Reading a minibinder's interface with a TrfB repressor domain protein

A tryptophan, the largest of the amino acids, sits on a helix near the end of our target, the TrfB transcriptional repressor protein domain-containing protein. It shares the binding site with tyrosines, a methionine and a mix of charged side chains. Facing them is a helical minibinder of 79 residues. Every structure and binding effect here is computed, and none has been measured.

Target sequence: MKEVTKSVDLDHRIPLDDFERLRDAPNSRLQKKSYDIAFEILVEGKKLTAVAAAYGMTRQRVRYLRDKVYSAYLMQPPEGWTYANICAPQEMIDRFVREADEARARYWQSRKSLTIKQEPHE

Starting binder sequence: SDEAIEEGKEIVLQAHDTDNPEEREQSAMAAIFAQRNALDPKQLYQLLRAVQRILNAGLSGEEVVREFERTVRRLIAAN

In silico complex, binder last:
């Protein structure tokens, strides 16, 4: 509710290039409408209420779609990364998962200079 | 902010209390997005992974909420 009264939500915006990469990825699984709605919010910065009215949807539905696309953005594999199913001792899997999470954190850290800042505007 | 953390705690408890995997995933995503003003994308990814572990650890609702808050505050303190 308080977020609705603040007109700018710049900390959640995805850079245009990153959004296009997400939308155009070969493994993209979300409907076109989901990306269109998320684009208006996460790239263009439009308010949930305005987007909901434009698409004839509830604010809750628009919020769900926004969150779903943003989660996909956070989970998007970096270039050259892949998924695999592995059967191995649990300790080995735990080490690999930890290493992969650290590598993903480094990826996000390297993009920090290209990402819209998290600081709120005054 | 404390408001965002309290919102996330309510949402993650809802995720804990549901047996529906889709609703659980939806609530986890919402709890993460609620922290967007305090955490950058690296930290939001780390929080997402932590929430997945917390919800799958067989914890009580009180333990889930406590571990969620602890994780968010730890990530904020690392800034």
């Amino acid at each position: 509710m308080k977020e609705v009264t603040k007109s700018v939500d710049l900390d959640h915006r995805i850079p245009l290039d990153d959004f296009e990469r997400l939308r155009d990825a070969p493994n993209s699984r979300l409907q076109k409408k989901s990306y269109d709605i998320a684009f208006e919010i996460l790239v263009e910065g439009k308010k949930l209420t305005a987007v909901a009215a434009a698409y004839g949807m509830t604010r809750q539905r628009v919020r769900y779609l926004r969150d779903k696309v943003y989660s996909a953005y956070l989970m998007q594999p970096p270039e050259g990364w892949t998924y695999a199913n592995i059967c191995a001792p649990q300790e080995m899997i735990d080490r690999f998962v930890r290493e992969a999470d650290e590598a993903r954190a480094r990826y996000w850290q390297s993009r920090k200079s290209l990402t819209i800042k998290q600081e709120p505007h005054e | 902010s404390d408001e965002a953390i309290e919102e996330g705690k309510e949402i993650v408890l809802q995720a804990h209390d549901t047996d529906n995997p889709e609703e659980r995933e939806q609530s986890a995503m919402a709890a993460i997005f609620a922290q967007r003003n305090a955490l950058d994308p690296k930290q939001l990814y780390q929080l997402l992974r932590a929430v997945q572990r917390i919800l799958n650890a067989g914890l009580s609702g009180e333990e889930v909420v406590r571990e969620f808050e602890r994780t968010v505050r730890r990530l904020i303190a690392a800034n």

Each design makes one edit to the running best, initially this starting binder, and is judged against it.

Binder Q26, on helix 2, rests against target Y64. Does Q26M reduce predicted binding?

Result: Yes, sharply. No reliable bound arrangement emerges. Methionine is similar in size but lacks glutamine's amide, which suggests that the polar tip matters.

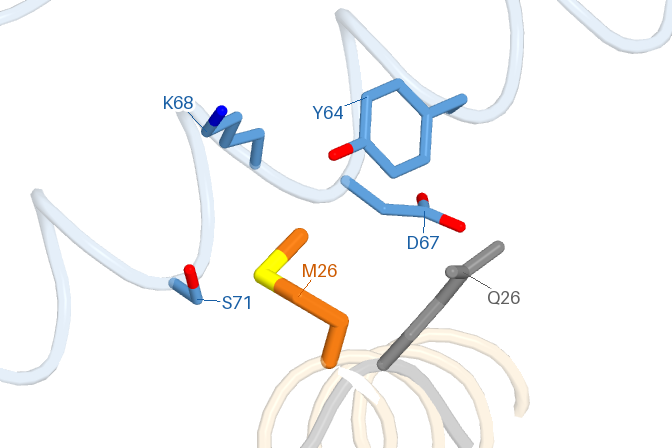
Q26M beside target Y64, D67, K68 and S71, with the old side chain gray, the new one orange and target residues blue. Here and below, any dashes link polar atoms that lie close in one sampled model; a bond that most other predictions lack is treated as absent in the text.

Binder F33, also on helix 2, lies against target L42, R66, D67 and Y70. Can you work out what F33T does to recognition of the target?

Result: Predicted recognition suffers greatly, and the binder cannot be placed with confidence. Threonine is probably too small to cover the surface that the ring spans.

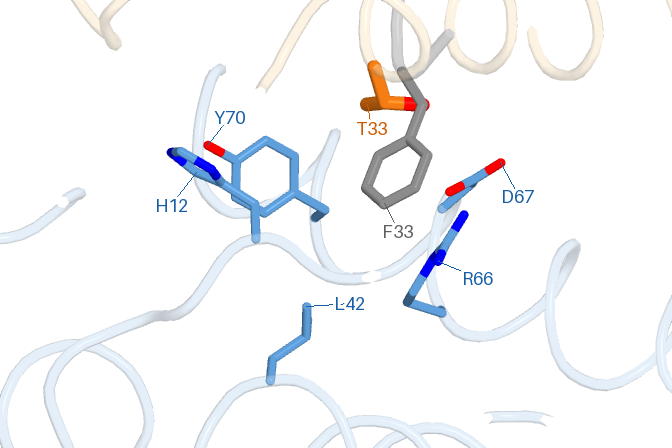
F33T with target L42, R66, D67 and Y70.

On helix 3, binder Y45 contacts target M75, D101 and R104, with a hydrogen bond to D101. Does Y45L make the binder less effective?

Result: Yes, it is predicted to be far less effective, with no convincing complex. Leucine is hydrophobic but offers neither a flat ring nor a hydroxyl, and either loss could matter.

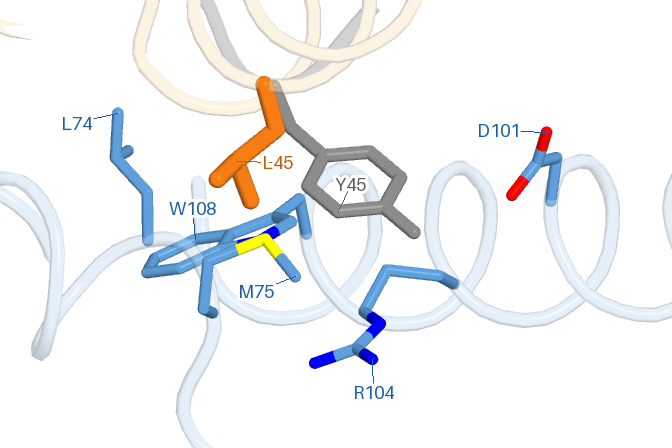
Y45L, laid onto the earlier design's pose, with target M75, D101 and R104.

Binder M29, on helix 2, touches target D67, K68 and S71. Should we consider M29L a downgrade?

Result: No, it is a predicted upgrade and becomes the running best. L29 keeps target D67 and K68 but gives up S71. Nearby, binder E22 gains a salt bridge to target R61 and contact with Y64, while binder E25 gains a hydrogen bond to that tyrosine. The shorter, less flexible leucine may let this stretch of helix settle more favorably.

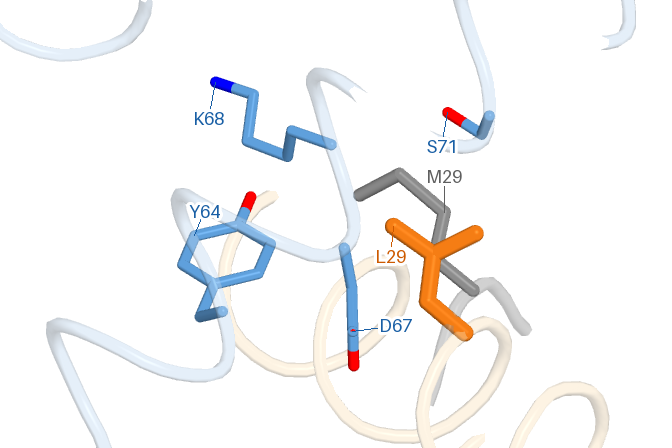
M29L with target Y64, D67, K68 and S71.

With M29L carried forward, binder Q26 still leans on target Y64. Briefly: Q26W and binding?

Result: The edit severely impairs predicted binding and leaves the binder's placement uncertain. Tryptophan may crowd the site, but since the slimmer methionine also fares badly, loss of the amide is the simpler inference.

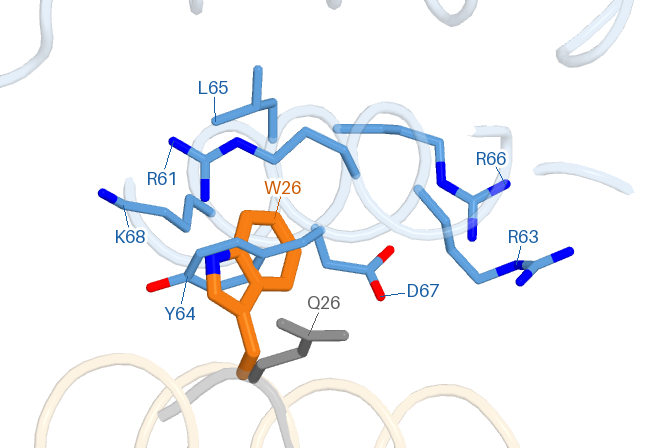
Q26W, overlaid on the earlier pose, with target R61, Y64, D67 and K68.

Return to binder Y45 and its target partners M75, D101 and R104. Does Y45I reduce binding?

Result: Yes, computed binding falls steeply, and there is no dependable complex to inspect. Like leucine, isoleucine seems unable to replace tyrosine's reach and polar tip.

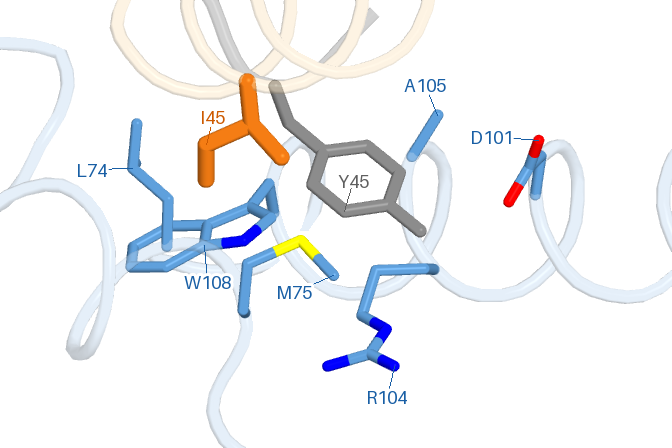
Y45I, superimposed on the earlier pose, with target M75, D101 and R104.

Binder L48, on helix 3, now sits against target S71 and M75. How would you expect L48Y to affect recognition?

Result: Modelled recognition is much poorer, with no trustworthy fit to the target. A space that suits leucine may be too tight for a long, rigid ring.

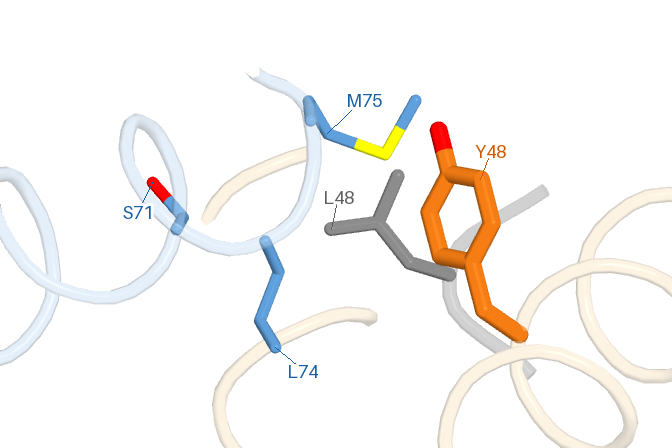
L48Y with target S71, L74 and M75.

Binder Y45 hydrogen-bonds to the acidic target D101 and also meets target M75 and R104. Does Y45K render the binder less effective?

Result: Yes, far less effective in the prediction, and its position is unresolved. Lysine could in principle pair with the aspartate, but it fails as leucine and isoleucine do. That points to a need for tyrosine's ring, its hydroxyl or both.

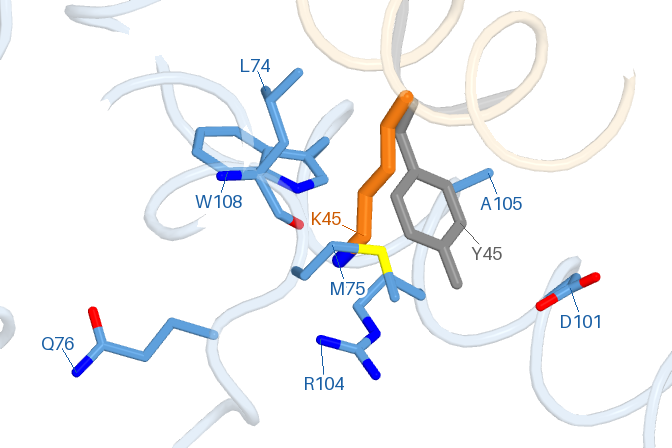
Y45K, laid onto the earlier pose, with target M75, D101 and R104.

Consider binder L48 again, against target S71 and M75. Would you call L48P a downgrade from the running best?

Result: Yes, a large predicted downgrade. P48 retains only target M75. Binder Y45 loses its packing with target M75 and D101, and binder E22 parts from target Y64. Proline cannot donate a backbone hydrogen bond, so it probably distorts helix 3 and shifts the wider interface.

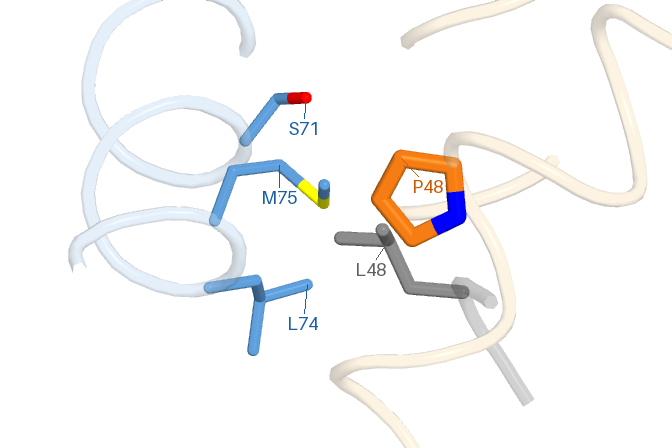
L48P with target S71, L74 and M75.

Binder S1, in the loop that opens the chain, makes no lasting contact with the target. In short: S1R and binding?

Result: Essentially no predicted effect, and the edit is not kept. Arginine finds no regular partner either, which likely explains the indifference.

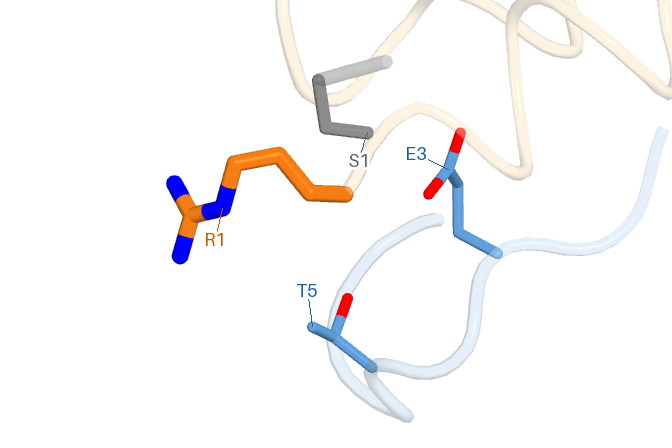
S1R with target E3 and T5.

Binder L44, on helix 3, presses against target Y70 and L74. Does L44G reduce binding?

Result: No, it increases predicted binding, and M29L+L44G is now the running best. G44 only grazes target L74, but binder R36 gains contact with target Y70, and binder P41 with target Y73. Glycine usually destabilizes a helix, yet here removing the side chain may let its neighbors come closer to the target.

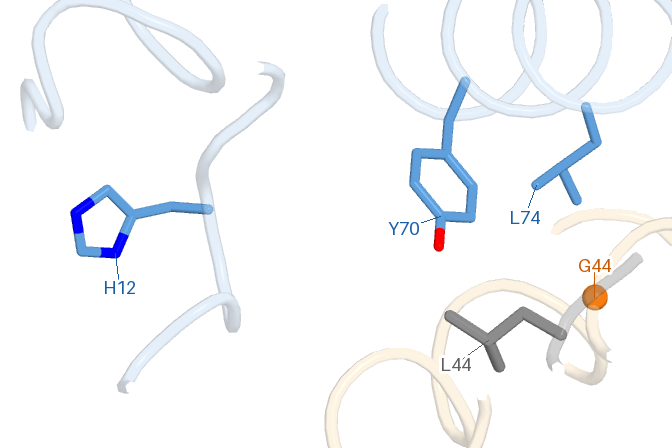
L44G with target H12, Y70 and L74.

Binder F33 still spans target L42, R66, D67 and Y70. Could you tell me how F33N affects recognition?

Result: Predicted recognition deteriorates badly, and no clear binding mode appears. Asparagine, like threonine, is small and polar. Despite its charges, this patch seems to want a broad nonpolar face against its carbon atoms.

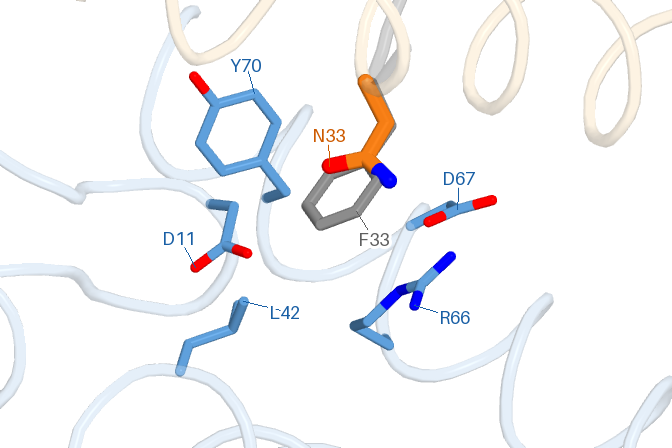
F33N, overlaid on the earlier pose, with target L42, R66, D67 and Y70.

Binder G44 just brushes target L74. Does G44W leave the binder less effective?

Result: Yes, it is expected to be much less effective, and it cannot be reliably seated on the target. Glycine beats both leucine and tryptophan, consistent with a position that needs clearance.

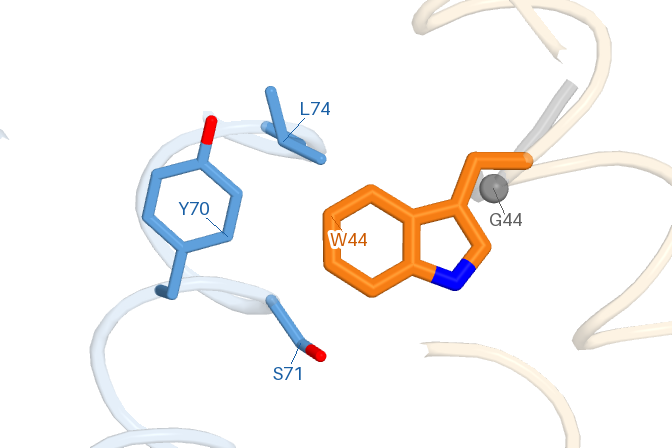
G44W with target Y70, S71 and L74.

Binder E25, on helix 2, lies against target Y64 and hydrogen-bonds to it. Should E25K count as a downgrade?

Result: Yes, a predicted downgrade. K25 has no consistent partner, and binder E22 also loses contact with target Y64. Binder N37 gains packing and a hydrogen bond with target H12, apparently too little to compensate. Lysine's charged tip cannot accept a hydrogen bond from tyrosine as glutamate can, which may explain the loss.

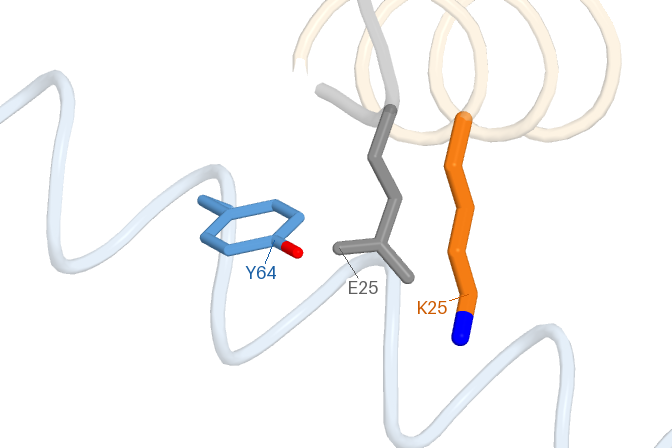
E25K with target Y64.

Binder R49, on helix 3, forms a salt bridge with target D101. Briefly: R49W and binding?

Result: The edit impairs modelled binding. W49 rests on target M75 instead, and binder E22 slips off target Y64. The new hydrophobic contact seems a poor trade for the charge pair.

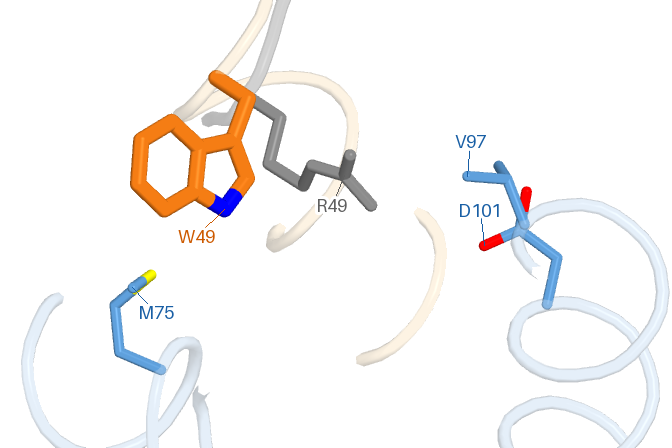
R49W with target M75, V97 and D101.

Binder K42, near the start of helix 3, lies along target A105 and W108. Does K42G reduce binding?

Result: No, predicted binding rises, and the edit joins M29L+L44G in the running best. G42 makes only glancing contact with target R104 and W108. Binder Q26 gains a hydrogen bond to target Q60, and binder Q46 now meets target D101. Removing lysine may relieve crowding or repulsion from target R104, and this edit cannot separate the two.

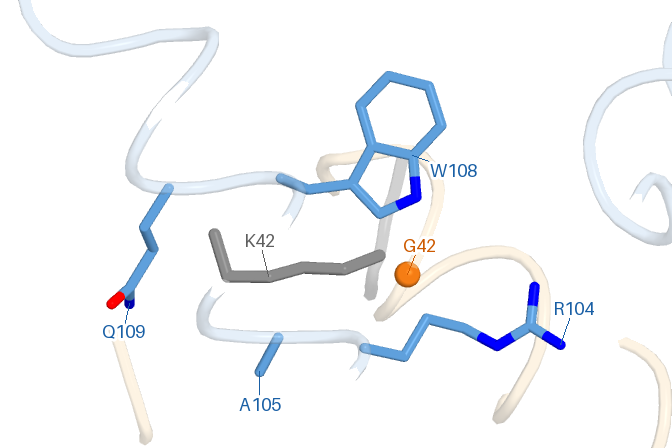
K42G with target R104, A105, W108 and Q109.

Binder R36, on helix 2, leans on target Y70. What do you suppose R36E does to recognition?

Result: Computed recognition suffers heavily, even though E36 touches target L10 and forms a salt bridge with target R13. Binder F33 trades target L42 and R66 for S71 and L74. Binder Y45 regains a hydrogen bond to target D101, while binder Q26 loses its bond to target Q60. The reversed charge may pull the binder out of its favored alignment.

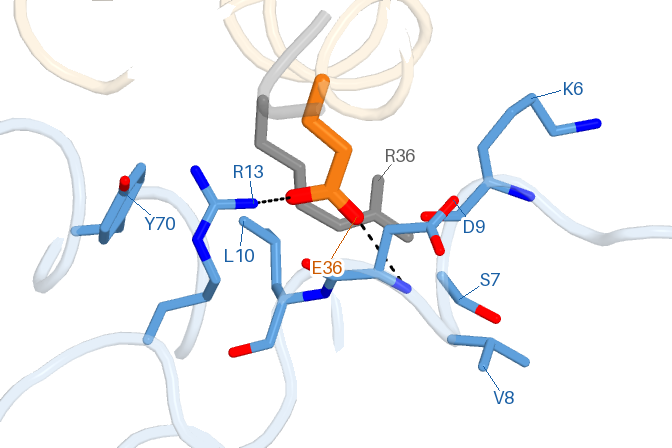
R36E with target L10, R13 and Y70.

Binder Q46, on helix 3, touches target D101. Does Q46W make the binder less effective?

Result: Yes, it is predicted to be less effective. Yet W46 covers target D101, E102 and A105, binder D40 gains packing and a salt bridge with target K112, and binder Y45 hydrogen-bonds to target D101. The contacts do not explain the decline.

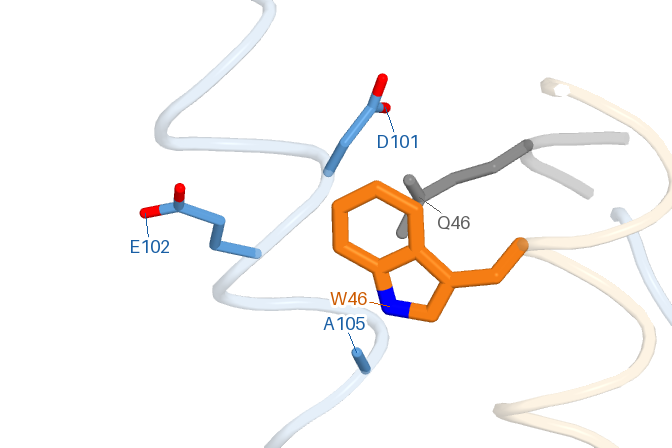
Q46W with target D101, E102 and A105.

The best design overall is M29L+K42G+L44G. It is predicted to bind far better than the starting binder, and its interface is modelled with confidence.

Final binder sequence: SDEAIEEGKEIVLQAHDTDNPEEREQSALAAIFAQRNALDPGQGYQLLRAVQRILNAGLSGEEVVREFERTVRRLIAAN

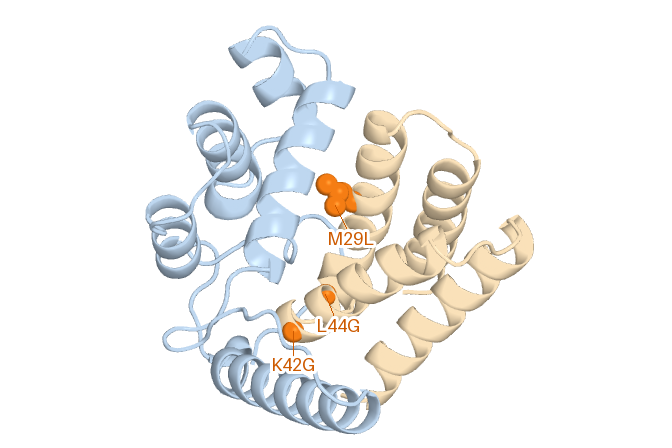
The final complex, with the target pale blue, the binder pale orange and the changes M29L+K42G+L44G as orange spheres.

So what does this target want from a binder? On binder helix 2, the predictions favor a broad hydrophobic ring at 33 against target L42, R66, D67 and Y70, and leucine over methionine at 29. They favor polar side chains around target Y64: binder E22 pairs with target R61, binder E25 bonds to the tyrosine, and binder Q26 offers its amide to target Q60. Arginine at 36 suits target Y70.

On binder helix 3, they favor tyrosine at 45 against target M75 and R104, leucine at 48 against target S71 and M75, and glutamine at 46 with a positive arginine at 49 beside target D101. Binder P41 meets target Y73 and W108, while 42 and 44 do best with glycine among the residues tried.

The predictions argue against removing the rings at binder positions 33 and 45 or the amide at 26, reversing the charges at 25 and 36, putting bulky rings at 44, 46, 48 or 49, and placing proline at 48.